Reading an antibody interface with a HIT domain protein

The target is a HIT domain-containing protein from Pseudomonadota: MTKTCPFCDIASDRILTETDLTLTINDGFPVSPGHLLVIPKRHFASALDATDAEMAELWRALRQAAQRMQTERGPNGFNIGVNVGAAAGQTLMHLHWHLIPRYQGDQPDPRGGIRRIFPALADYWSPHR

The starting binder is an antibody Fv with heavy and light variable domains: VH: EVKLEESGGGLVQPGGSLKLSCAASGFTYSFFRMSWVRQTPDKRLELVAATGSSSKFTYYPDSVKGRFTISRDRAKNTLYLQMSSLKSEDTAMYYCTRNDDGKVPGLAYWGQGTLVTVSA VL: DIVMTQSQKFMSTSVGDRVTVTCKASQNIDDYLAWYQQKPGQSPKGLIYSATDRYSGVPDRFIGSGSGTDFTLTISNVQSGDLAEYFCQQSYEEPRTFGAGTKLELK

Folding the sequences together gives this model.
């Protein structure tokens, strides 16, 4: 028996915004103030299986959420991403896009960004690593 | 197969009230947006109510705001439109609509309509 | 409110012809535009979503195009069954407004 999908029946008070094809919620384990998830309403695991309409609405929802976040919390940047497949660390098989606000000084050296998923190889700018 | 069947239309006097129902079948549990769209005698179309996963995400245009209330009963798979303070300009064919199963936008499914006539 | 303008209320055509129905938005709506067909005595039926994509079962001769403010529905090789009224609708923002419709008639 697989676990019940937590994104297939989201309590209405957790939903921040809703479009025709997407929902936006707060991440349950935020890594920064304002960390959001943008989720397709349809249950599927891989971004590769999204329709063009789903991808367009996901991006519009992400962009609008980032713009609202800029006004409300004033982040200095964002990391936006998705884990596709268990090899990439996906643990919930309902696609969810992360919007992670970044603030000046939240890391000593923020360079590398998404490359930090391979910490030993993330630094391409130092000559003697 | 997705089926939408409206009922509850009829003749009503100005100032009266009416409750429309839309029986829905052929789809799984979802957060899909459902709507009521009316077509007036001059054939113009207007979305008059929409609801998403909860009442928090409902929409009404100014023409009906405060007079119309959309609701859904998930246990019965039924969408409702409560209309009050009806005016002659509310005379129209009322359609229940739903988008596709989350794959594509737009009003993929339309019912057959139920006629509302408001006249003295 | 975003006004959707279909400048021609009626269009005459013949079987086999190519006809183009236009729809203009009062502001940019990107590709958030749908087309609906309503045959006499029937409820509306979805033709096109996202400006250019056909709903399942819609024949290839129905071609949506445009983005931003100017949109078209082109019907190639018109069939007698294409006698209907055609409506555009924007879903860019609420209220999700419709055009007034264009009725396609056979000569």
């Amino acid at each position: 028996m697989t676990k019940t999908c937590p994104f297939c029946d989201i309590a209405s008070d957790r939903i921040l915004t809703e479009t025709d094809l997407t929902l936006t919620i707060n991440d349950g384990f935020p890594v920064s103030p304002g960390h959001l998830l943008v989720i397709p309403k349809r249950h599927f695991a891989s971004a590769l299986d999204a329709t063009d309409a789903e991808m367009a609405e996901l991006w519009r929802a992400l962009r609008q959420a980032a713009q609202r976040m800029q006004t409300e919390r004033g982040p200095n940047g964002f990391n936006i991403g998705v884990n596709v497949g268990a090899a990439a660390g996906q643990t919930l098989m309902h696609l969810h896009w992360h919007l992670i606000p970044r603030y000046q000084g939240d890391q000593p050296d923020p360079r590398g960004g998404i490359r930090r998923i391979f910490p030993a190889l993330a630094d391409y700018w130092s000559p003697h690593r | 197969e997705v089926k939408l069947e409206e009922s509850g239309g009829g003749l009503v006097q100005p100032g009266g009230s009416l409750k429309l129902s839309c029986a829905a079948s052929g789809f799984t549990y979802s957060f899909f947006r459902m709507s009521w769209v009316r077509q007036t005698p001059d054939k113009r179309l207007e979305l008059v109510a929409a609801t998403g996963s909860s009442s928090k995400f409902t929409y009404y245009p100014d023409s009906v705001k405060g007079r119309f209330t959309i609701s859904r009963d998930r246990a019965k798979n039924t969408l409702y439109l409560q209309m009050s303070s009806l005016k002659s300009e509310d005379t129209a064919m009322y359609y229940c609509t739903r988008n596709d199963d989350g794959k594509v936008p737009g009003l993929a499914y339309w019912g057959q309509g139920t006629l509302v006539t408001v006249s003295a | 409110d975003i006004v959707m303008t279909q400048s021609q209320k009626f269009m005459s055509t013949s079987v086999g012809d190519r006809v183009t129905v236009t729809c203009k938005a009062s502001q940019n709506i990107d590709d958030y535009l749908a087309w609906y067909q309503q045959k006499p005595g029937q409820s509306p039926k979805g033709l096109i979503y996202s400006a250019t994509d056909r709903y399942s079962g819609v024949p290839d001769r129905f071609i949506g195009s445009g983005s931003g403010t100017d949109f078209t529905l082109t019907i190639s090789n018109v069939q007698s069954g294409d006698l209907a009224e055609y409506f555009c609708q924007q879903s860019y923002e609420e209220p999700r407004t419709f055009g007034a419709g264009t009725k396609l008639e056979l000569k």

Binder residues carry the prefix H: or L:, and target residues have none. Numbering is sequential along each chain and follows no antibody scheme.

The target site includes helical Ser12 and Asp13, a strand from Leu16 to Glu18, and the loop residues Ile15, Asp20, Leu21, Lys41, Arg42 and Thr51. Another helical stretch supplies Ala53, Glu54, Ala56, Glu57 and Arg60. All structures here, and all judgments of whether binding rises, falls or holds, are computed rather than measured. Each candidate is made from the working design, the best so far, and compared with it.

1. Would H:p.Ser53His/H:p.Val104Leu make the binder better? Probably not; predicted binding is worse. The replacements enlarge one side chain in CDR-H2 and another in CDR-H3. Neither this candidate nor the starting design can be placed reliably on the target, so no contact explains the decline. The starting design remains the working design.

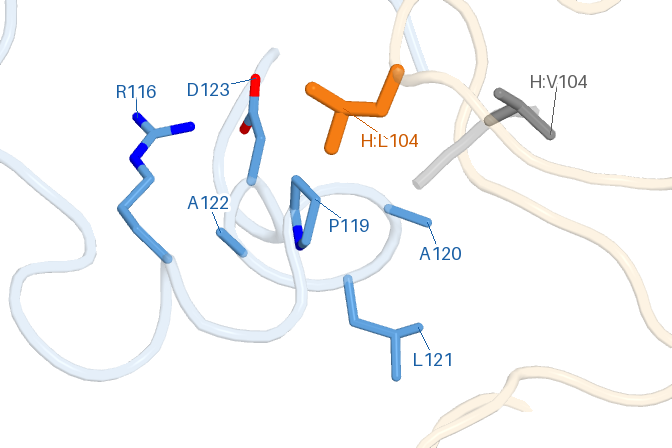
H:p.Val104Leu, with the old binder laid onto the new pose, shows the old side chain in gray, the new in orange, and target Arg116 and Pro119 to Asp123 in blue. Each close-up shows one of several predicted models, with close polar atoms joined by dashes; a bond that most other predictions lack is treated as absent in the text.

2. True or false: L:p.Ser50Lys/L:p.Arg96Tyr weakens binding? True, according to the prediction. CDR-L2 gains a positive charge, while CDR-L3 trades one for an aromatic ring. The binder's position stays uncertain, and the two effects cannot be separated. Both replacements are dropped.

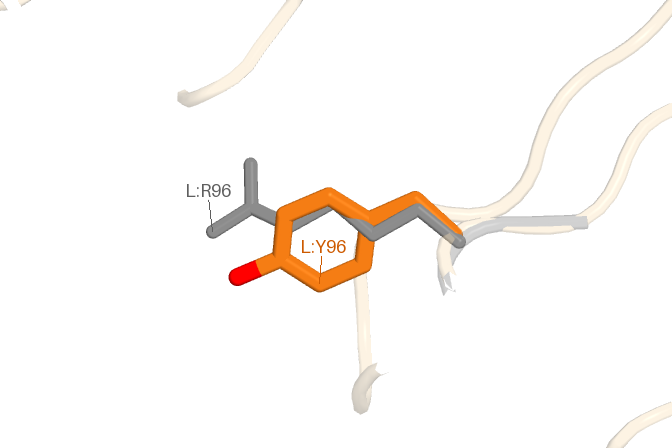
L:p.Arg96Tyr is shown with the old binder laid onto the new pose and no target residue near enough to draw.

3. Does a candidate with L:p.Tyr92Asp bind better or worse than the working design? Worse; computed binding drops. A broad aromatic side chain in CDR-L3 becomes a short acidic one. Either the lost ring or the added charge could matter, but there is no dependable structure to consult. The tyrosine stays.

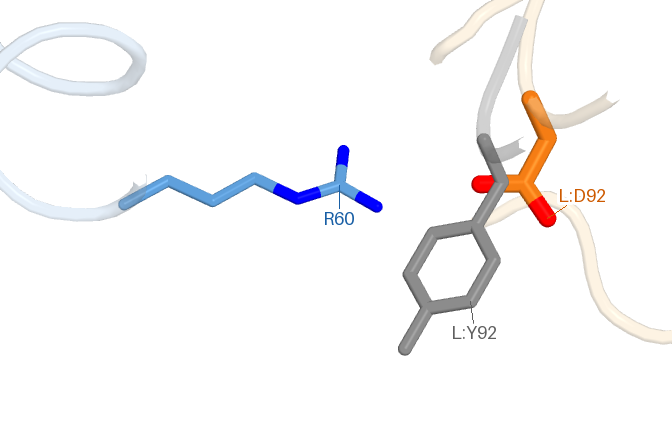
L:p.Tyr92Asp is shown with target Arg60.

4. Would H:p.Pro105Leu improve the binder? Probably not; it looks worse. Proline restricts the backbone, so leucine may loosen CDR-H3 as well as add bulk. That is only an inference, since neither version settles convincingly on the target. The proline is kept.

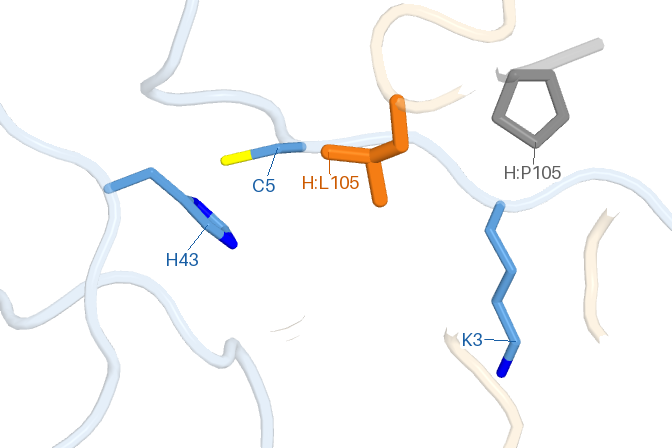
H:p.Pro105Leu appears with target Lys3, Cys5 and His43, with the old binder laid onto the new pose.

5. True or false: H:p.Gly52Ser makes a weaker binder? False; it is predicted to be far stronger. The binder now takes a well-defined position, with H:Ser52 in CDR-H2 lying against Glu18 and hydrogen bonding to it. A small hydroxyl suits a carboxylate at close range, and replacing glycine may also steady the loop. This replacement acts alone, so it earns the credit and enters the working design.

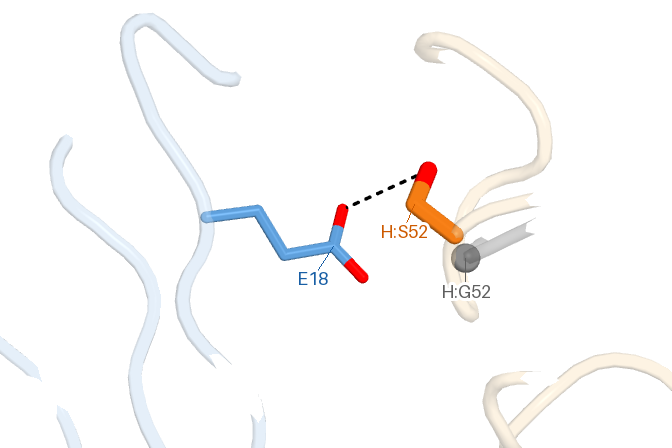
H:p.Gly52Ser is shown with target Glu18.

6. Is binding better or worse with H:p.Phe32Pro/H:p.Ser53Gly? Better; modelled binding improves. Position H:32 in CDR-H1 has no lasting target contact with either residue. H:Gly53 keeps the backbone hydrogen bond to Glu18 but gives up the serine's side-chain bonds to Glu18 and Lys41. Elsewhere, H:Lys56 gains a hydrogen bond to the Ser12 backbone, and H:Pro105 settles against Leu21 and Ala53. A better fit of the loops may outweigh the lost bonds, though neither replacement can be credited alone. Both are carried forward.

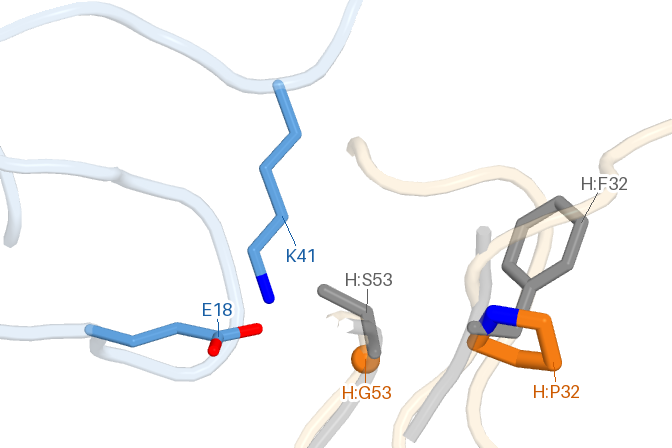
H:p.Phe32Pro/H:p.Ser53Gly is shown with target Glu18 and Lys41.

7. Would H:p.Ser55Asp/H:p.Gly102Asn make the binder better? Probably, yes; predicted binding rises. Position H:55 in CDR-H2 makes no steady contact before or after. In CDR-H3, H:Gly102 only grazes Leu21, Lys41, Arg42 and Glu54, whereas H:Asn102 rests against Lys41, plausibly filling space without adding charge. H:Asn99 gains a hydrogen bond to Asp20 and H:Phe57 meets Ile15, while H:Pro105 loses its packing with Asp20 and Leu21. The gain belongs to the pair, and both join the working design.

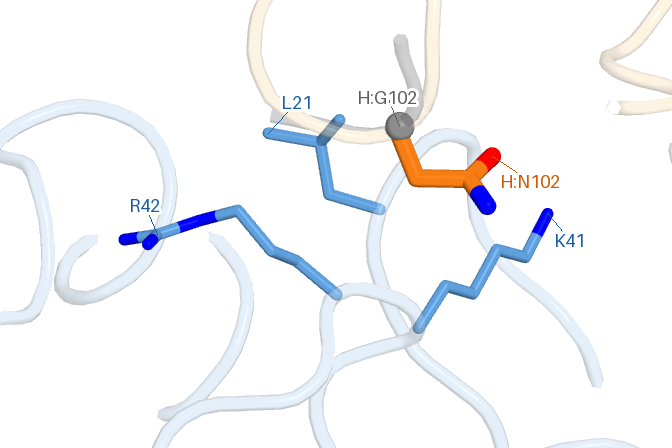
H:p.Gly102Asn is shown with target Leu21, Lys41 and Arg42.

8. True or false: H:p.Gly53Ser/H:p.Asn99Gly weakens binding? True; the candidate is computed to be weaker. The restored serine recovers its hydrogen bonds to Glu18 and Lys41 and also leans on Lys41. In CDR-H3, H:Gly99 loses the asparagine's bond to Asp20, although the H:Gly106 backbone picks one up. H:Pro105 regains Leu21, and H:Phe57 leaves Ile15. Losing the asparagine may be the cost, or the loop may prefer glycine at H:53; either way, added hydrogen bonds do not guarantee improvement. Neither replacement is kept.

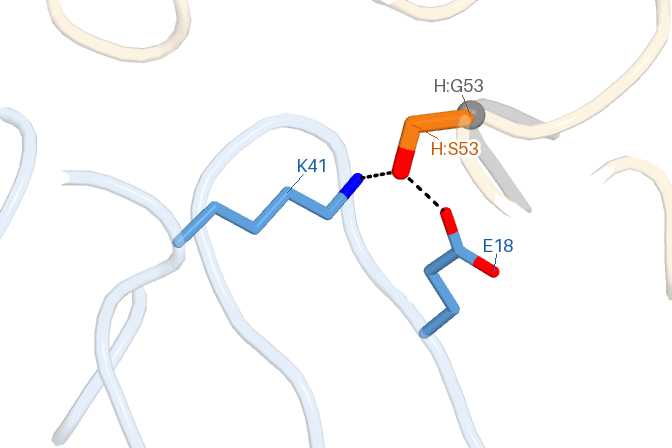
H:p.Gly53Ser is shown with target Glu18 and Lys41.

9. Does H:p.Ser52Tyr/L:p.Tyr32Trp leave binding better or worse? Far worse, by prediction. In the working design, H:Ser52 bonds to Glu18, and L:Tyr32 in CDR-L1 lies against Glu57 and Arg60. With both enlarged, the binder has no reliable placement. Tyrosine may be too long to put its hydroxyl where serine's sits, though the tryptophan could also contribute. The working design stands.

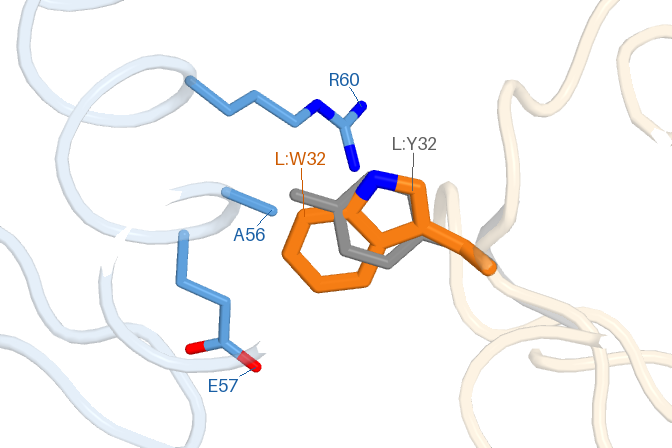
L:p.Tyr32Trp, overlaid on the earlier design's pose, appears with target Ala56, Glu57 and Arg60.

10. Would H:p.Gly53Tyr/H:p.Lys56Ser improve the binder? Probably not; it looks much worse. Beforehand, the H:Gly53 backbone bonds to Glu18, while H:Lys56 lies along Ser12 and Ile15 and hydrogen bonds to their backbones. Afterward, the complex is too uncertain to read. A ring at H:53 may crowd CDR-H2, and serine probably lacks lysine's reach. Both replacements are discarded.

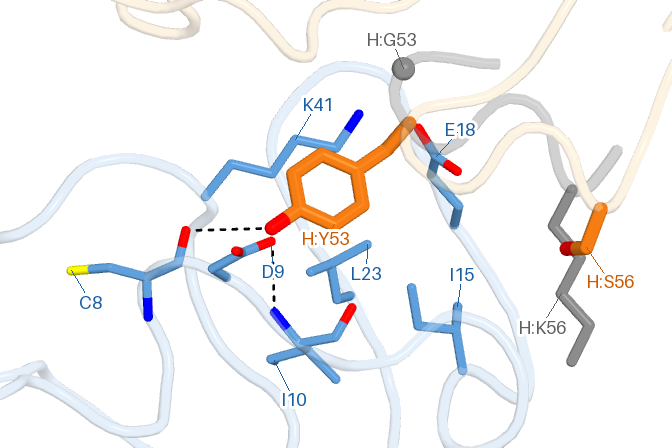
H:p.Gly53Tyr/H:p.Lys56Ser is shown with target residues including Ile15, Glu18 and Lys41.

11. True or false: H:p.Arg33Glu/H:p.Lys103Val/L:p.Tyr92Ala makes a weaker binder? True; expected binding falls sharply. In the working design, H:Arg33 in CDR-H1 brushes Asp20, and H:Lys103 in CDR-H3 packs against Arg42 and Thr51. L:Tyr92 rests on Arg60 and makes a backbone hydrogen bond to it. The candidate has no trustworthy pose. Glutamate may repel Asp20, and the two shorter side chains offer less packing surface, but their shares of the loss are unknown. None is retained.

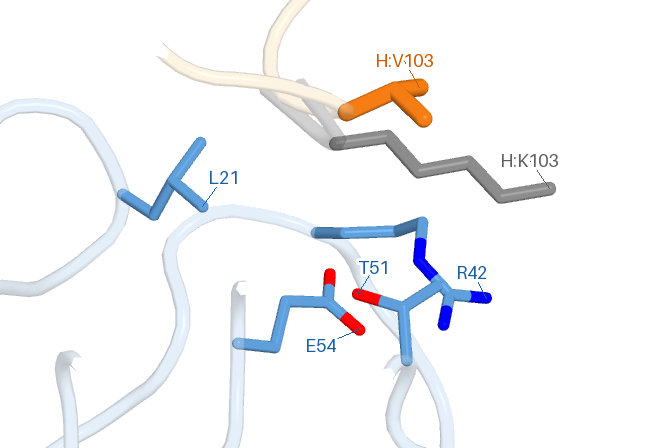
H:p.Lys103Val, overlaid on the earlier design's pose, appears with target Leu21, Arg42, Thr51 and Glu54.

12. Does a candidate with L:p.Asp31Ser/L:p.Asp53Ser/L:p.Tyr92Trp bind better or worse? Better; predicted binding improves. Positions L:31 in CDR-L1 and L:53 in CDR-L2 have no persistent target contact in either form. L:Trp92 keeps the tyrosine's packing and backbone bond with Arg60. Meanwhile, H:Pro105 regains Asp20 and H:Phe57 loses Ile15. The broader ring may cover the arginine better, and shedding two negative charges may help at a site rich in acids. These effects are not isolated, and all three replacements enter the working design.

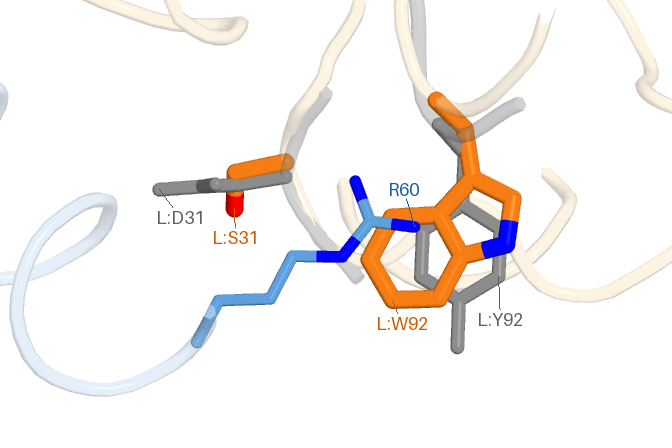
L:p.Asp31Ser/L:p.Tyr92Trp is shown with target Arg60.

13. Would H:p.Arg33Glu/H:p.Lys103Trp/L:p.Trp92Glu make the binder better? Probably not; it looks far worse. The replacements alter the residues that meet Asp20, Arg42, Thr51 and Arg60, and no clear binding position survives. Glutamate at L:92 might seem a natural partner for Arg60, but it removes the ring that packs there. As in candidate 11, an acid near Asp20 or the loss of H:Lys103 could also be responsible. The working design is unchanged.

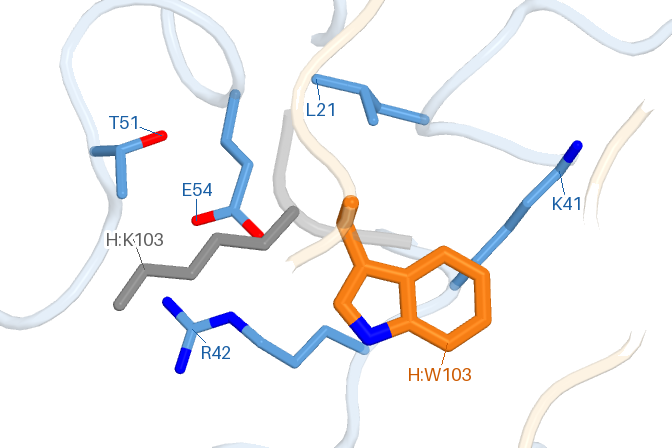
H:p.Lys103Trp, overlaid on the earlier design's pose, appears with target Leu21, Lys41, Arg42, Thr51 and Glu54.

14. True or false: H:p.Asn99Asp/H:p.Gly106Asp weakens binding? True, and the computed loss is large. H:Asn99 hydrogen bonds to Asp20, and H:Gly106 lightly touches the same residue. With two aspartates there, the binder cannot be placed with confidence. Charge repulsion is a likely reason, along with loss of the amide that donates the bond. Neither replacement goes forward.

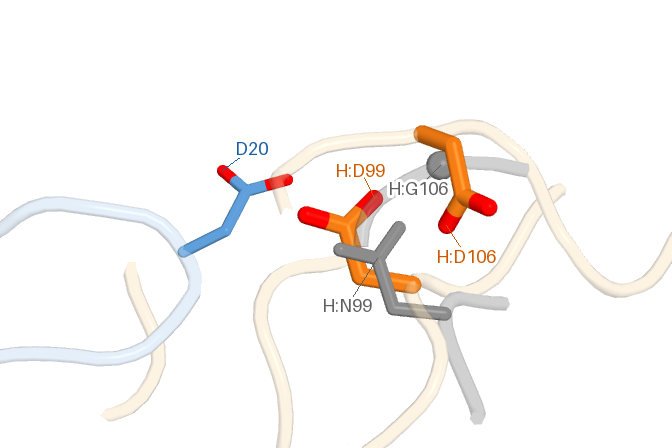
H:p.Asn99Asp/H:p.Gly106Asp, overlaid on the earlier design's pose, appears with target Asp20.

15. Is binding better or worse with L:p.Trp92Gln? Much worse, as modelled. Glutamine keeps the backbone bond to Arg60 and adds a side-chain hydrogen bond, but the packing against that arginine disappears. L:Tyr32 also loses Glu57, and H:Pro105 loses Asp20. This single replacement suggests that a broad ring against arginine's flat guanidinium group and long stem is worth more here than another polar bond. The tryptophan stays.

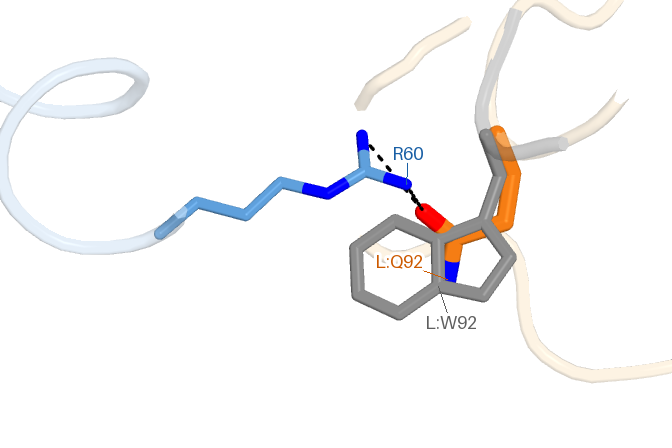
L:p.Trp92Gln is shown with target Arg60.

16. Would H:p.Gly53Lys/H:p.Ser54Lys/H:p.Tyr59Glu improve the binder? Probably not; predicted binding is far worse. In the working design, H:Gly53 and H:Ser54 make backbone bonds to Glu18, the serine hydroxyl adds its own, and H:Tyr59 just reaches that residue. The candidate has no dependable placement. Although lysines complement Glu18 in charge, they may be too bulky for this snug CDR-H2 loop, and H:Glu59 may repel the target's acid. All three are dropped.

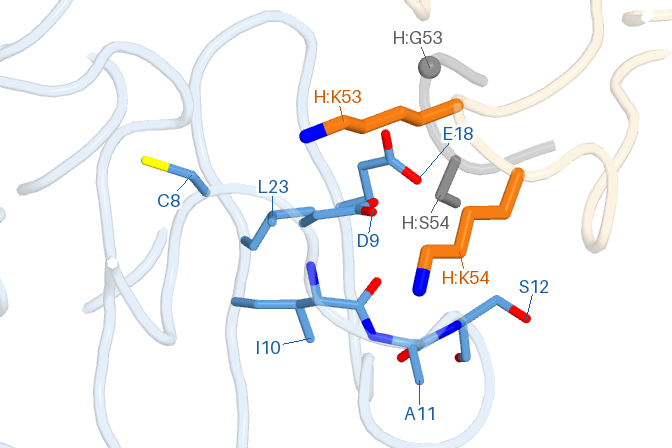
H:p.Gly53Lys/H:p.Ser54Lys, overlaid on the earlier design's pose, appears with target Cys8 to Ser12, Glu18 and Leu23.

The best design overall is candidate 12, which has a confidently modelled interface and is predicted to bind far better than the start. It carries H:p.Phe32Pro/H:p.Gly52Ser/H:p.Ser53Gly/H:p.Ser55Asp/H:p.Gly102Asn and L:p.Asp31Ser/L:p.Asp53Ser/L:p.Tyr92Trp.

Its sequence is: VH: EVKLEESGGGLVQPGGSLKLSCAASGFTYSFPRMSWVRQTPDKRLELVAATSGSDKFTYYPDSVKGRFTISRDRAKNTLYLQMSSLKSEDTAMYYCTRNDDNKVPGLAYWGQGTLVTVSA VL: DIVMTQSQKFMSTSVGDRVTVTCKASQNIDSYLAWYQQKPGQSPKGLIYSATSRYSGVPDRFIGSGSGTDFTLTISNVQSGDLAEYFCQQSWEEPRTFGAGTKLELK

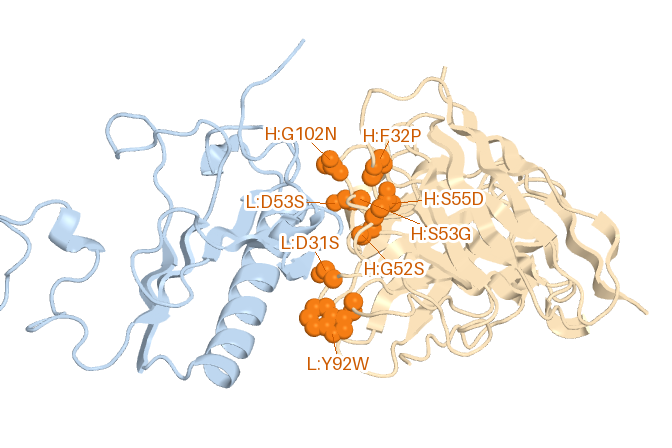
The whole final complex shows the target in pale blue, the binder in pale orange, and side chains that differ from the start as orange spheres.

The predictions favor small residues that surround Glu18 with hydrogen bond donors: H:Ser52, H:Gly53 and H:Ser54. Serine at H:52 is the only gain traced to a single replacement. Beside them, the long H:Lys56 reaches the backbones of Ser12 and Ile15, and the aromatic H:Phe57 covers Thr17 and Glu18.

At Asp20, the favored design offers a neutral donor, H:Asn99, and a salt bridge from L:Arg96. CDR-H3 adds packing through H:Asn102 on Lys41, the long H:Lys103 on Arg42 and Thr51, and H:Pro105 on Asp20 and Ala53. Along the target helix, the predictions favor aromatic faces, with L:Tyr32 against Glu57 and Arg60 and L:Trp92 against Arg60.

They argue most directly against trading the ring at L:92 for a polar or acidic side chain. On the less certain evidence of combined replacements, they also discourage bulk at H:52 to H:54, shortening H:Lys56 or H:Lys103, and placing acids near Asp20.